The target is an IPT/TIG domain-containing protein from Streptomyces, possibly just one domain of it: MALAGAAGPVTLTVTTPGDTSTLQRAYFHVNTPVLIGVAPPSGPLSGGNTVTLTGVHLIEATAVRFGTTAATAFTVVSDTRITAVVPAGVAGPTGVTVTTAGGTSNAVSYLYLPAPSSRL

The starting binder is an 89-residue minibinder: DFLFNFLKKKLMENKKMTLTIPDPNAKMILKAIIIHLLRFMFGDDVPITNTPIKDGAKIEAESKGKYKVTAIVKDDGTAVVEREEIKKQ

Modelled complex:
């Protein structure tokens, strides 16, 4: 695993009306995120609810995942806070991670609650 | 930073630009470039929303009273970035 991360180097072509430019070896530094917690830490397995992820180095997040499933949407509010729409999942605990070009965070636990069974 | 000054200049001059990377992992790299550009342009106080779509993602940021930038990043290694003025009636 690489140290605190970097995006690139890559060749990037930029096209605008009437012009095309190619940049060789595009490269920049992006920190690896760290997650502290998720609140609320549980919710329905149908998803659609919103949670807040707290951490550091979140400012350039490119992905949020609940297990292997991408969040339905997420908004990076600050370097320390993301709000995410929880995707549908299966009952039980899953790990939530945030990814930047610098790498993927540690997991924080989120619990998908089982669907209510018969009202007995 | 030469890269992000160059990209900002192109977007501010043209309202629309297309980014292409031939690397098969281009989606993640394009998303990273776009996110970094938006932070470079708007700072850390403007929320950035990422919404997965079919075969890609939509990335949006809006600076109150100025303009909105929307990027559509496709899994094929292209991204279209558009800037539009915000009008309130």
């Amino acid at each position: 695993m690489a140290l605190a991360g970097a995006a690139g180097p890559v060749t990037l072509t930029v096209t605008t009306p009437g012009d095309t430019s190619t940049l060789q070896r595009a490269y920049f530094h992006v920190n690896t995120p760290v997650l502290i917690g998720v609140a609320p830490p549980s919710g329905p397995l149908s998803g659609g609810n919103t949670v807040t992820l707290t951490g550091v180095h979140l400012i350039e997040a490119t992905a949020v995942r609940f297990g292997t499933t991408a969040a339905t949407a997420f908004t990076v509010v600050s370097d320390t806070r993301i709000t995410a729409v929880v995707p549908a999942g299966v009952a039980g605990p899953t790990g939530v991670t945030v990814t930047t070009a610098g790498g993927t965070s540690n997991a924080v636990s989120y619990l998908y609650l089982p669907a209510p069974s018969s009202r007995l | 930073d030469f890269l992000f000054n160059f990209l900002k200049k192109k977007l501010m001059e043209n309202k629309k630009m297309t980014l292409t990377i031939p690397d098969p992992n281009a989606k993640m790299i394009l998303k990273a470039i776009i996110i970094h550009l938006l932070r470079f342009m708007f700072g850390d106080d403007v929320p950035i929303t990422n919404t997965p779509i079919k075969d890609g993602a939509k990335i949006e940021a809006e600076s109150k009273g100025k303009y909105k930038v929307t990027a559509i990043v496709k899994d094929d290694g292209t991204a279209v970035v558009e800037r539009e003025e915000i009008k309130k009636q």

The site has two sides. On one, the binder's first helix and first strand meet the target's L12 to T16 and nearby residues. On the other, its second helix and second strand meet the target's I59 to T62 and A73 to V76. Both helices touch the target's F28.

All structures and outcomes here are computed predictions, not laboratory measurements. Each step makes replacements in the current lead, the best binder so far, and is compared with it.

Would M to Y at position 17, with I to K at position 35, be predicted to disrupt binding?

Result: Yes, severely. The binder's M17, in the first strand, lies against target V14, and its I35, in the second helix, meets target E60 and T62. The variant cannot be placed on the target with confidence. Ring bulk or a long charged chain could be responsible, but the pair cannot be separated.

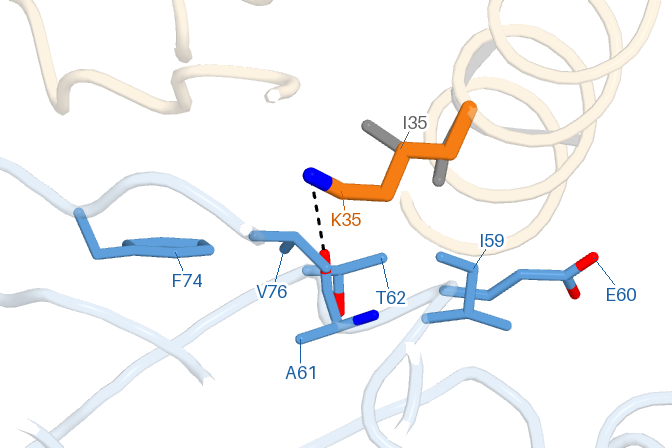
I to K at position 35 near target E60 and T62, with the old side chain gray, the new one orange and target residues blue. Only one of the repeated predictions is pictured each time, with dashes for its possible hydrogen bonds; a bond that most other predictions lack is treated as absent in the text.

Is L to F at position 19, with R to Q at position 39, expected to be a downgrade?

Result: Yes, a large one. In the lead, binder L19 rests on target V14, while binder R39 lies along target I59 and hydrogen bonds to the backbone of I59 and V76. Phenylalanine needs more room, and glutamine has less reach and no charge. Either might matter, but no dependable complex emerges to examine.

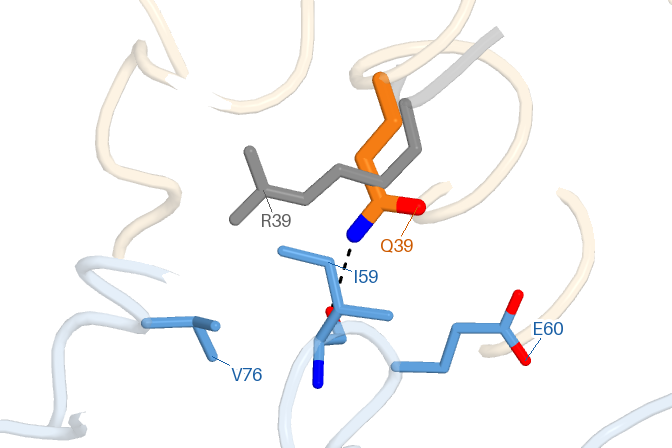
R to Q at position 39, with target I59, E60 and V76.

In which direction do F to M at position 4 and K to V at position 10 push predicted binding?

Result: Sharply downward. Both sit in the first helix. Methionine only grazes target F28, which the binder's phenylalanine covered. Valine gives up lysine's salt bridge to target D19 and most of its contact with T16, and binder N14 loses target P17. Either loss could loosen this helix.

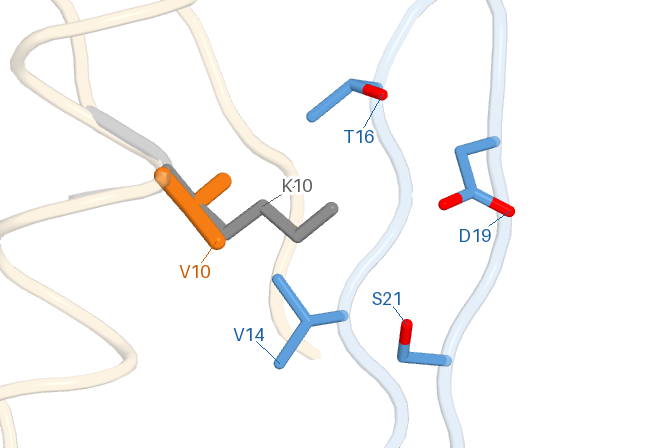
K to V at position 10, with target V14, T16, D19 and S21.

Is modelled binding better after R to Y at position 39?

Result: No, it is far worse. Tyrosine keeps the contact and backbone hydrogen bond with target I59, but not the bond to V76. Binder M28 gains target A101, yet binder F4 and H36 lose target F28, and binder L3 loses target A26. A rigid ring in place of flexible arginine may shift how the whole binder sits.

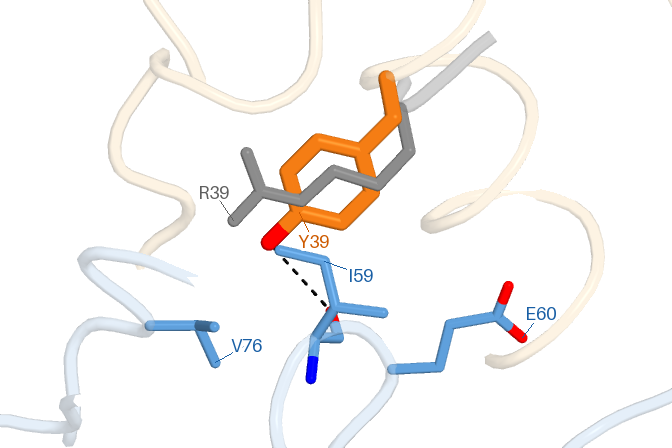
R to Y at position 39, with target I59, E60 and V76.

Would T to L at position 18 be expected to disrupt binding?

Result: No, it looks undisturbed, and the lead stays. This first-strand position pairs with target T15 through its backbone, which leucine preserves while adding side-chain contact. Binder R39 also loses its bond to target V76 here, suggesting that this particular bond is dispensable.

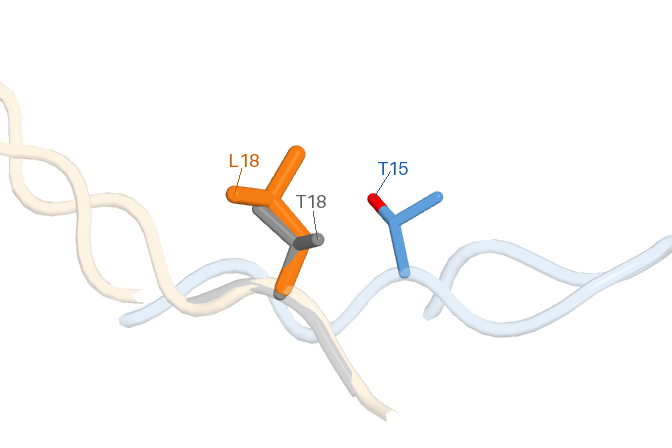
T to L at position 18, with target T15.

Should N to Y at position 50 count as a predicted downgrade?

Result: Yes, a steep one. Like asparagine, tyrosine in this second-strand position touches target F74, pairs with its backbone and hydrogen bonds to the backbone of target T62. It even adds packing against T62. These contacts do not explain the drop, though the ring may be too large for the space.

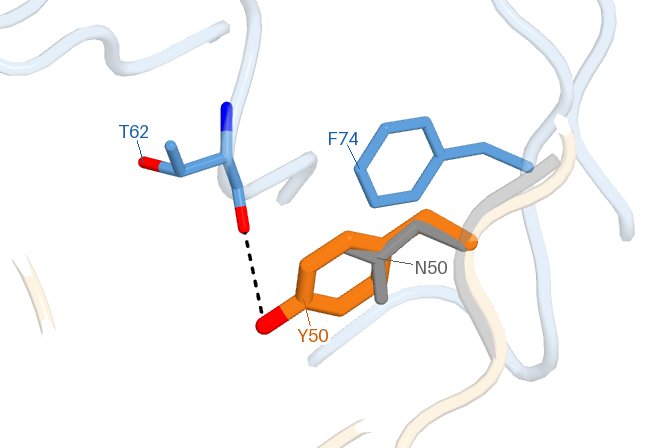
N to Y at position 50, with target T62 and F74.

Which way do F to R at position 6 and R to W at position 39 move computed binding?

Result: Far downward. The binder's F6 spans target V14, S21 and L23, whereas arginine retains only L23. Tryptophan at 39 still touches target I59 but drops the backbone hydrogen bonds. The first helix also rearranges its contacts, with binder F4 leaving target F28. Both replacements are plausible causes.

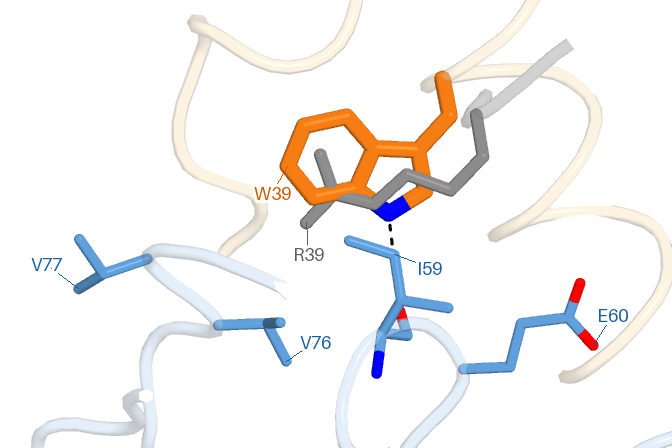
R to W at position 39, with target I59, E60, V76 and V77.

Is predicted binding better after P to M at position 47?

Result: No, it is much worse. Proline, in the loop before the second strand, only brushes target T75 and V76. Methionine makes fuller contact with target T75 and V77, but binder D44 loses target I59 and binder L3 loses target A26. Proline's stiffness may hold the loop in a useful shape.

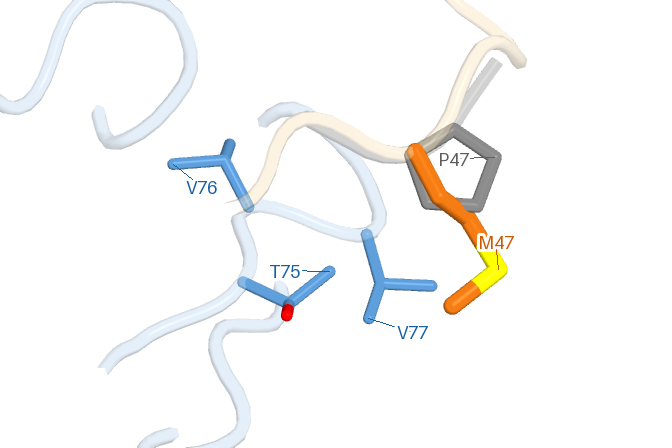
P to M at position 47, with target T75, V76 and V77.

Would I to R at position 35, with D to W at position 44, disrupt modelled binding?

Result: Yes, badly. The lead's I35 meets target E60 and T62, and its loop residue D44 meets target I59. With larger side chains at both, no reliable binding arrangement appears. A positive charge near target E60 sounds attractive, but both variants carrying one at 35 fare poorly, each with a second replacement that could be at fault.

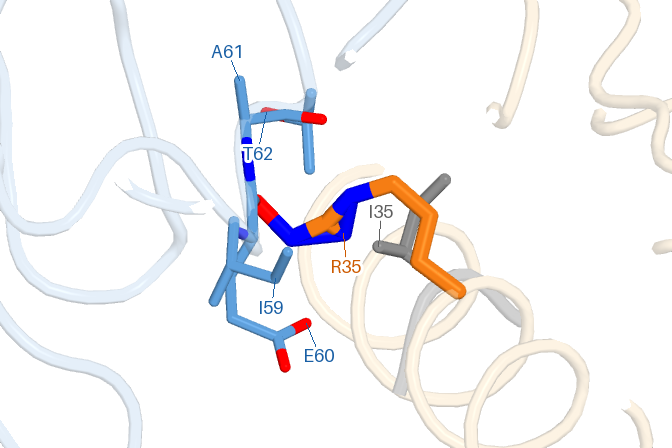
I to R at position 35, with target I59, E60, A61 and T62.

Is I to V at position 35 a downgrade in the prediction?

Result: No, an upgrade, and it becomes the current lead. Valine keeps the contact with target E60 while easing off T62 in this model. No new contact explains the gain. A side chain one carbon smaller may let the helix settle more comfortably, which would also fit the poor showing of lysine and arginine.

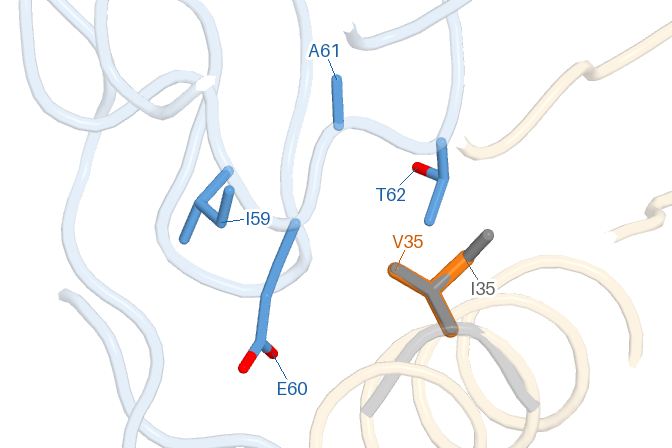
I to V at position 35, with target I59, E60, A61 and T62.

In which direction do I to L at position 21 and N to I at position 50 push expected binding?

Result: Upward, and both are carried forward. Leucine keeps target L12 and also reaches V10. Isoleucine preserves the backbone pairing with target F74 and nestles against F74 and T62. Asparagine's hydrogen bond to the T62 backbone disappears, but binder K31 now supplies one. Some hydrophobic contacts from the second helix are lost. Position 50 may suit a compact nonpolar group better than tyrosine's ring, although the credit belongs to the pair.

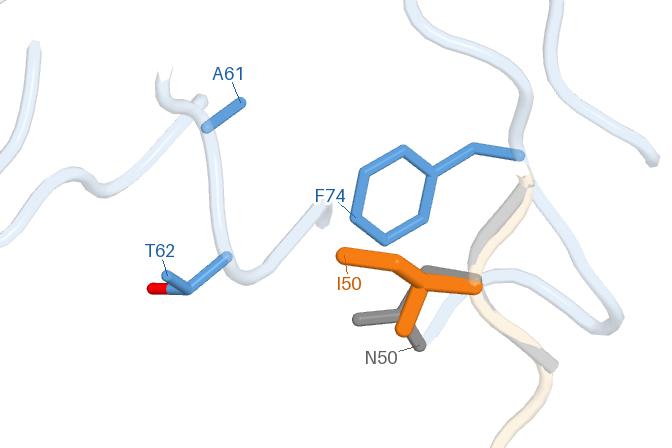
N to I at position 50, with target A61, T62 and F74.

Is computed binding better after I to K at position 29?

Result: No, it is essentially unchanged, so the lead stays. In this comparison, both side chains touch L3 near the target's N-terminus. Lysine's long carbon chain can probably stand in for isoleucine at this edge of the second helix.

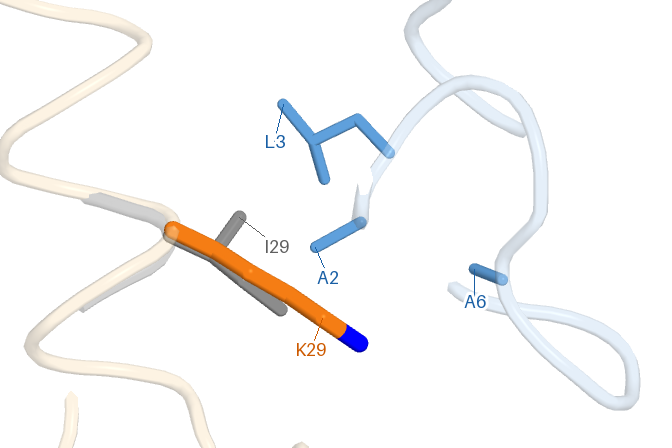
I to K at position 29, with target A2, L3 and A6.

Would M to G at position 17 be predicted to disrupt binding?

Result: Yes, it weakens. Glycine has no side chain to cover target V14 and only skims T15 and T16. Binder L7 also loses V14, while binder A32 gains target F28. The likely costs are an exposed hydrophobic patch and a more flexible strand.

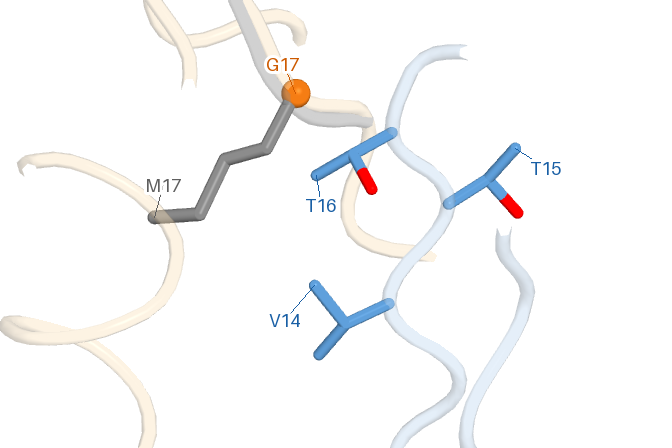
M to G at position 17, with target V14, T15 and T16.

Should P to Q at position 52 be considered a predicted downgrade?

Result: No, an upgrade, and it becomes the current lead. Proline makes only glancing contact with target A70 to A73. Glutamine rests against target A70 and forms a backbone hydrogen bond with T72. Proline lacks a backbone NH, so replacing it probably lets the second strand pair further along the target.

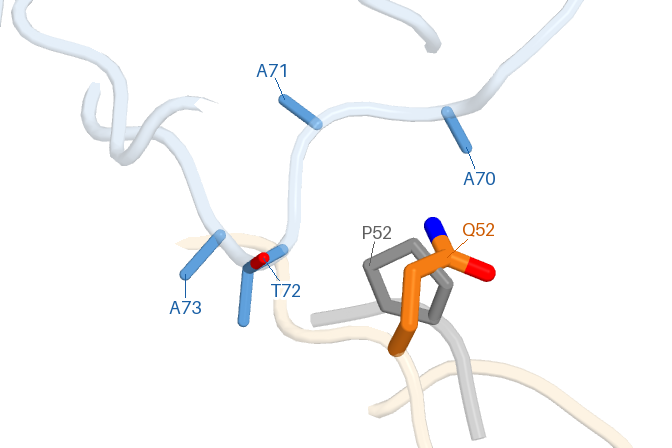
P to Q at position 52, with target A70, A71, T72 and A73.

Where do K to R at position 31 and Q to E at position 52 take modelled binding?

Result: Nowhere much, and neither is kept. Arginine still touches target T62 but lacks lysine's hydrogen bond to its backbone. Glutamate keeps both the contact with target A70 and the pairing with T72, supporting the idea that the backbone matters most at 52.

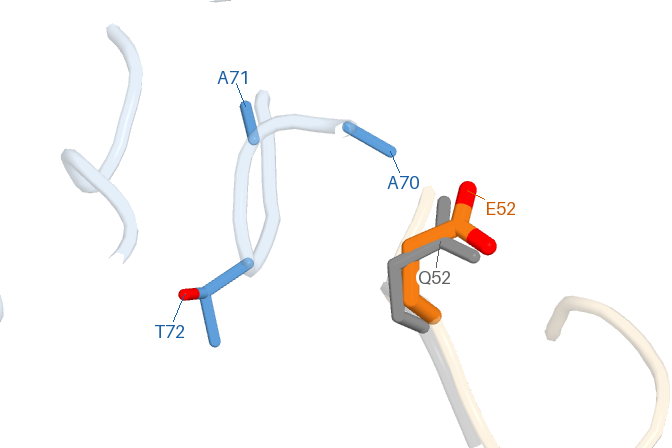
Q to E at position 52, with target A70, A71 and T72.

Is predicted binding better after K to R at position 16 and I to M at position 29?

Result: No, it is about level, and the lead stands. Both basic residues at 16 hardly meet target T16 and P17. Isoleucine at 29 here only grazes target R25, whereas methionine reaches target A7, V10 and F28. Binder L7 gains target L12, and binder V35 loses a contact it has here with target T62. Extra contact alone does not appear to bring a benefit.

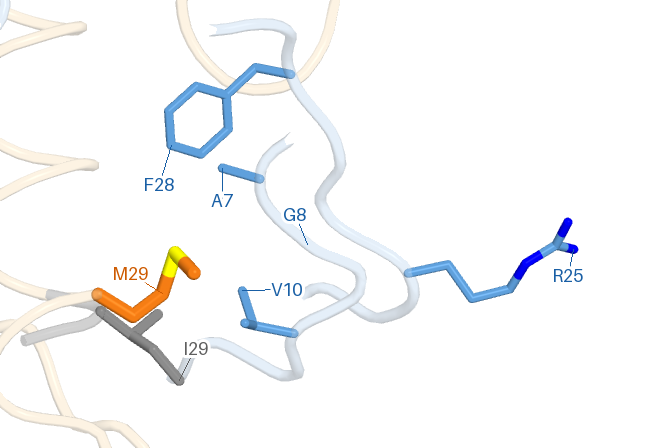
I to M at position 29, with target A7, V10, R25 and F28.

Would T to V at position 20 disrupt computed binding?

Result: No, it holds steady, and the lead keeps threonine. Valine has a similar branched shape and maintains the backbone hydrogen bond with target T13. The threonine hydroxyl seems to contribute little.

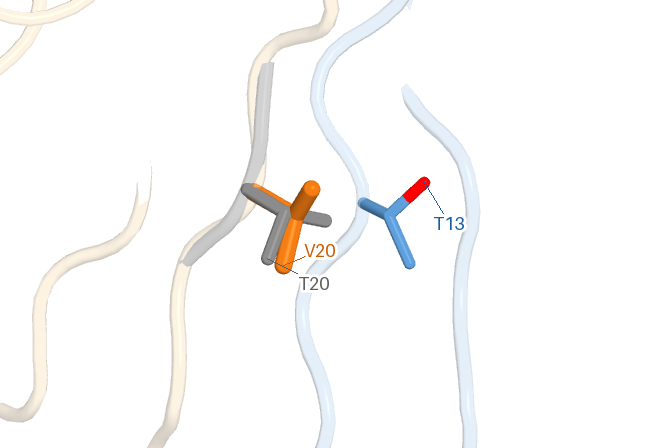
T to V at position 20, with target T13.

Is L to A at position 19, with R to P at position 39, an expected downgrade?

Result: Yes, a large one. Alanine is too short to cover target V14 as leucine does. Proline loses the hydrogen bond to target I59 and nearly all contact with I59 and E60, and it may distort the helix. Binder L7, D44 and I50 also lose contacts. Neither replacement can be singled out.

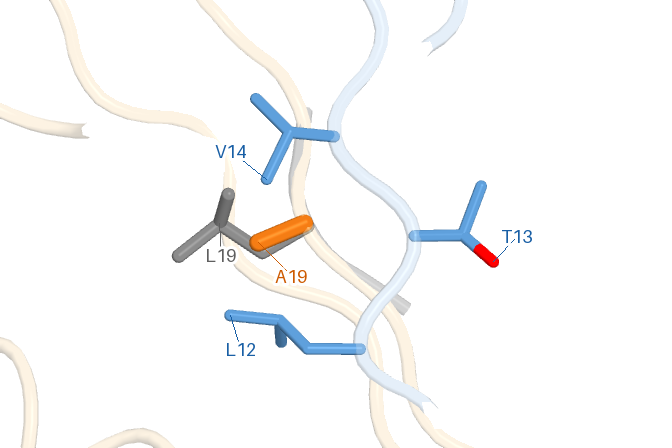
L to A at position 19, with target L12, T13 and V14.

The best design overall carries I to L at position 21, I to V at position 35, N to I at position 50 and P to Q at position 52. Its modelled interface is confident, and it is predicted to bind far better than the start: DFLFNFLKKKLMENKKMTLTLPDPNAKMILKAIIVHLLRFMFGDDVPITITQIKDGAKIEAESKGKYKVTAIVKDDGTAVVEREEIKKQ

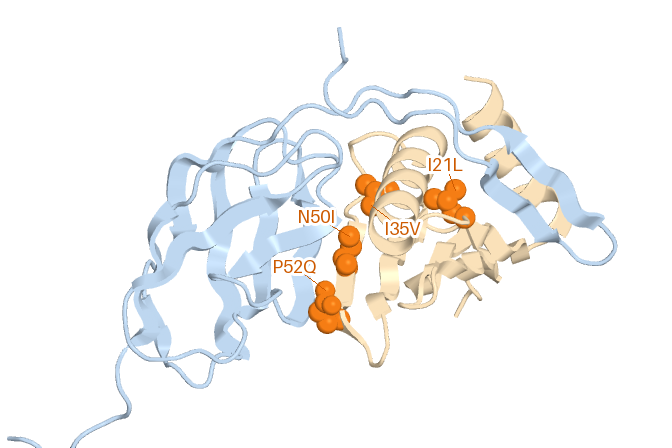
The final complex, with the target pale blue, the binder pale orange and the side chains that differ from the start as orange spheres.

What does this target want? The predictions favor backbone pairing on both sides of the site: binder positions 18 and 20 with target T15 and T13, and binder positions 48, 50 and 52 with target V76, F74 and T72. The side chains at 18, 20 and 52 have some freedom, as does the helix position 29, provided 52 is not proline.

The favored designs cover target V14 with binder F6, L7, M17 and L19, meet target L12 with leucine at 21, and surround target F28 with binder F4, I33 and H36. They also keep binder K10 opposite target D19, though several of these residues are tested only in pairs or not at all. Near target T62, the predictions prefer compact nonpolar side chains, valine at 35 and, as part of a pair, isoleucine at 50. At 39 they favor arginine reaching the backbone of target I59, since every variant without it fares far worse.

The predictions argue against glycine at 17, tyrosine at 39 or 50, and exchanging the loop proline at 47 for methionine. Less certainly, they also discourage long positive side chains at 35.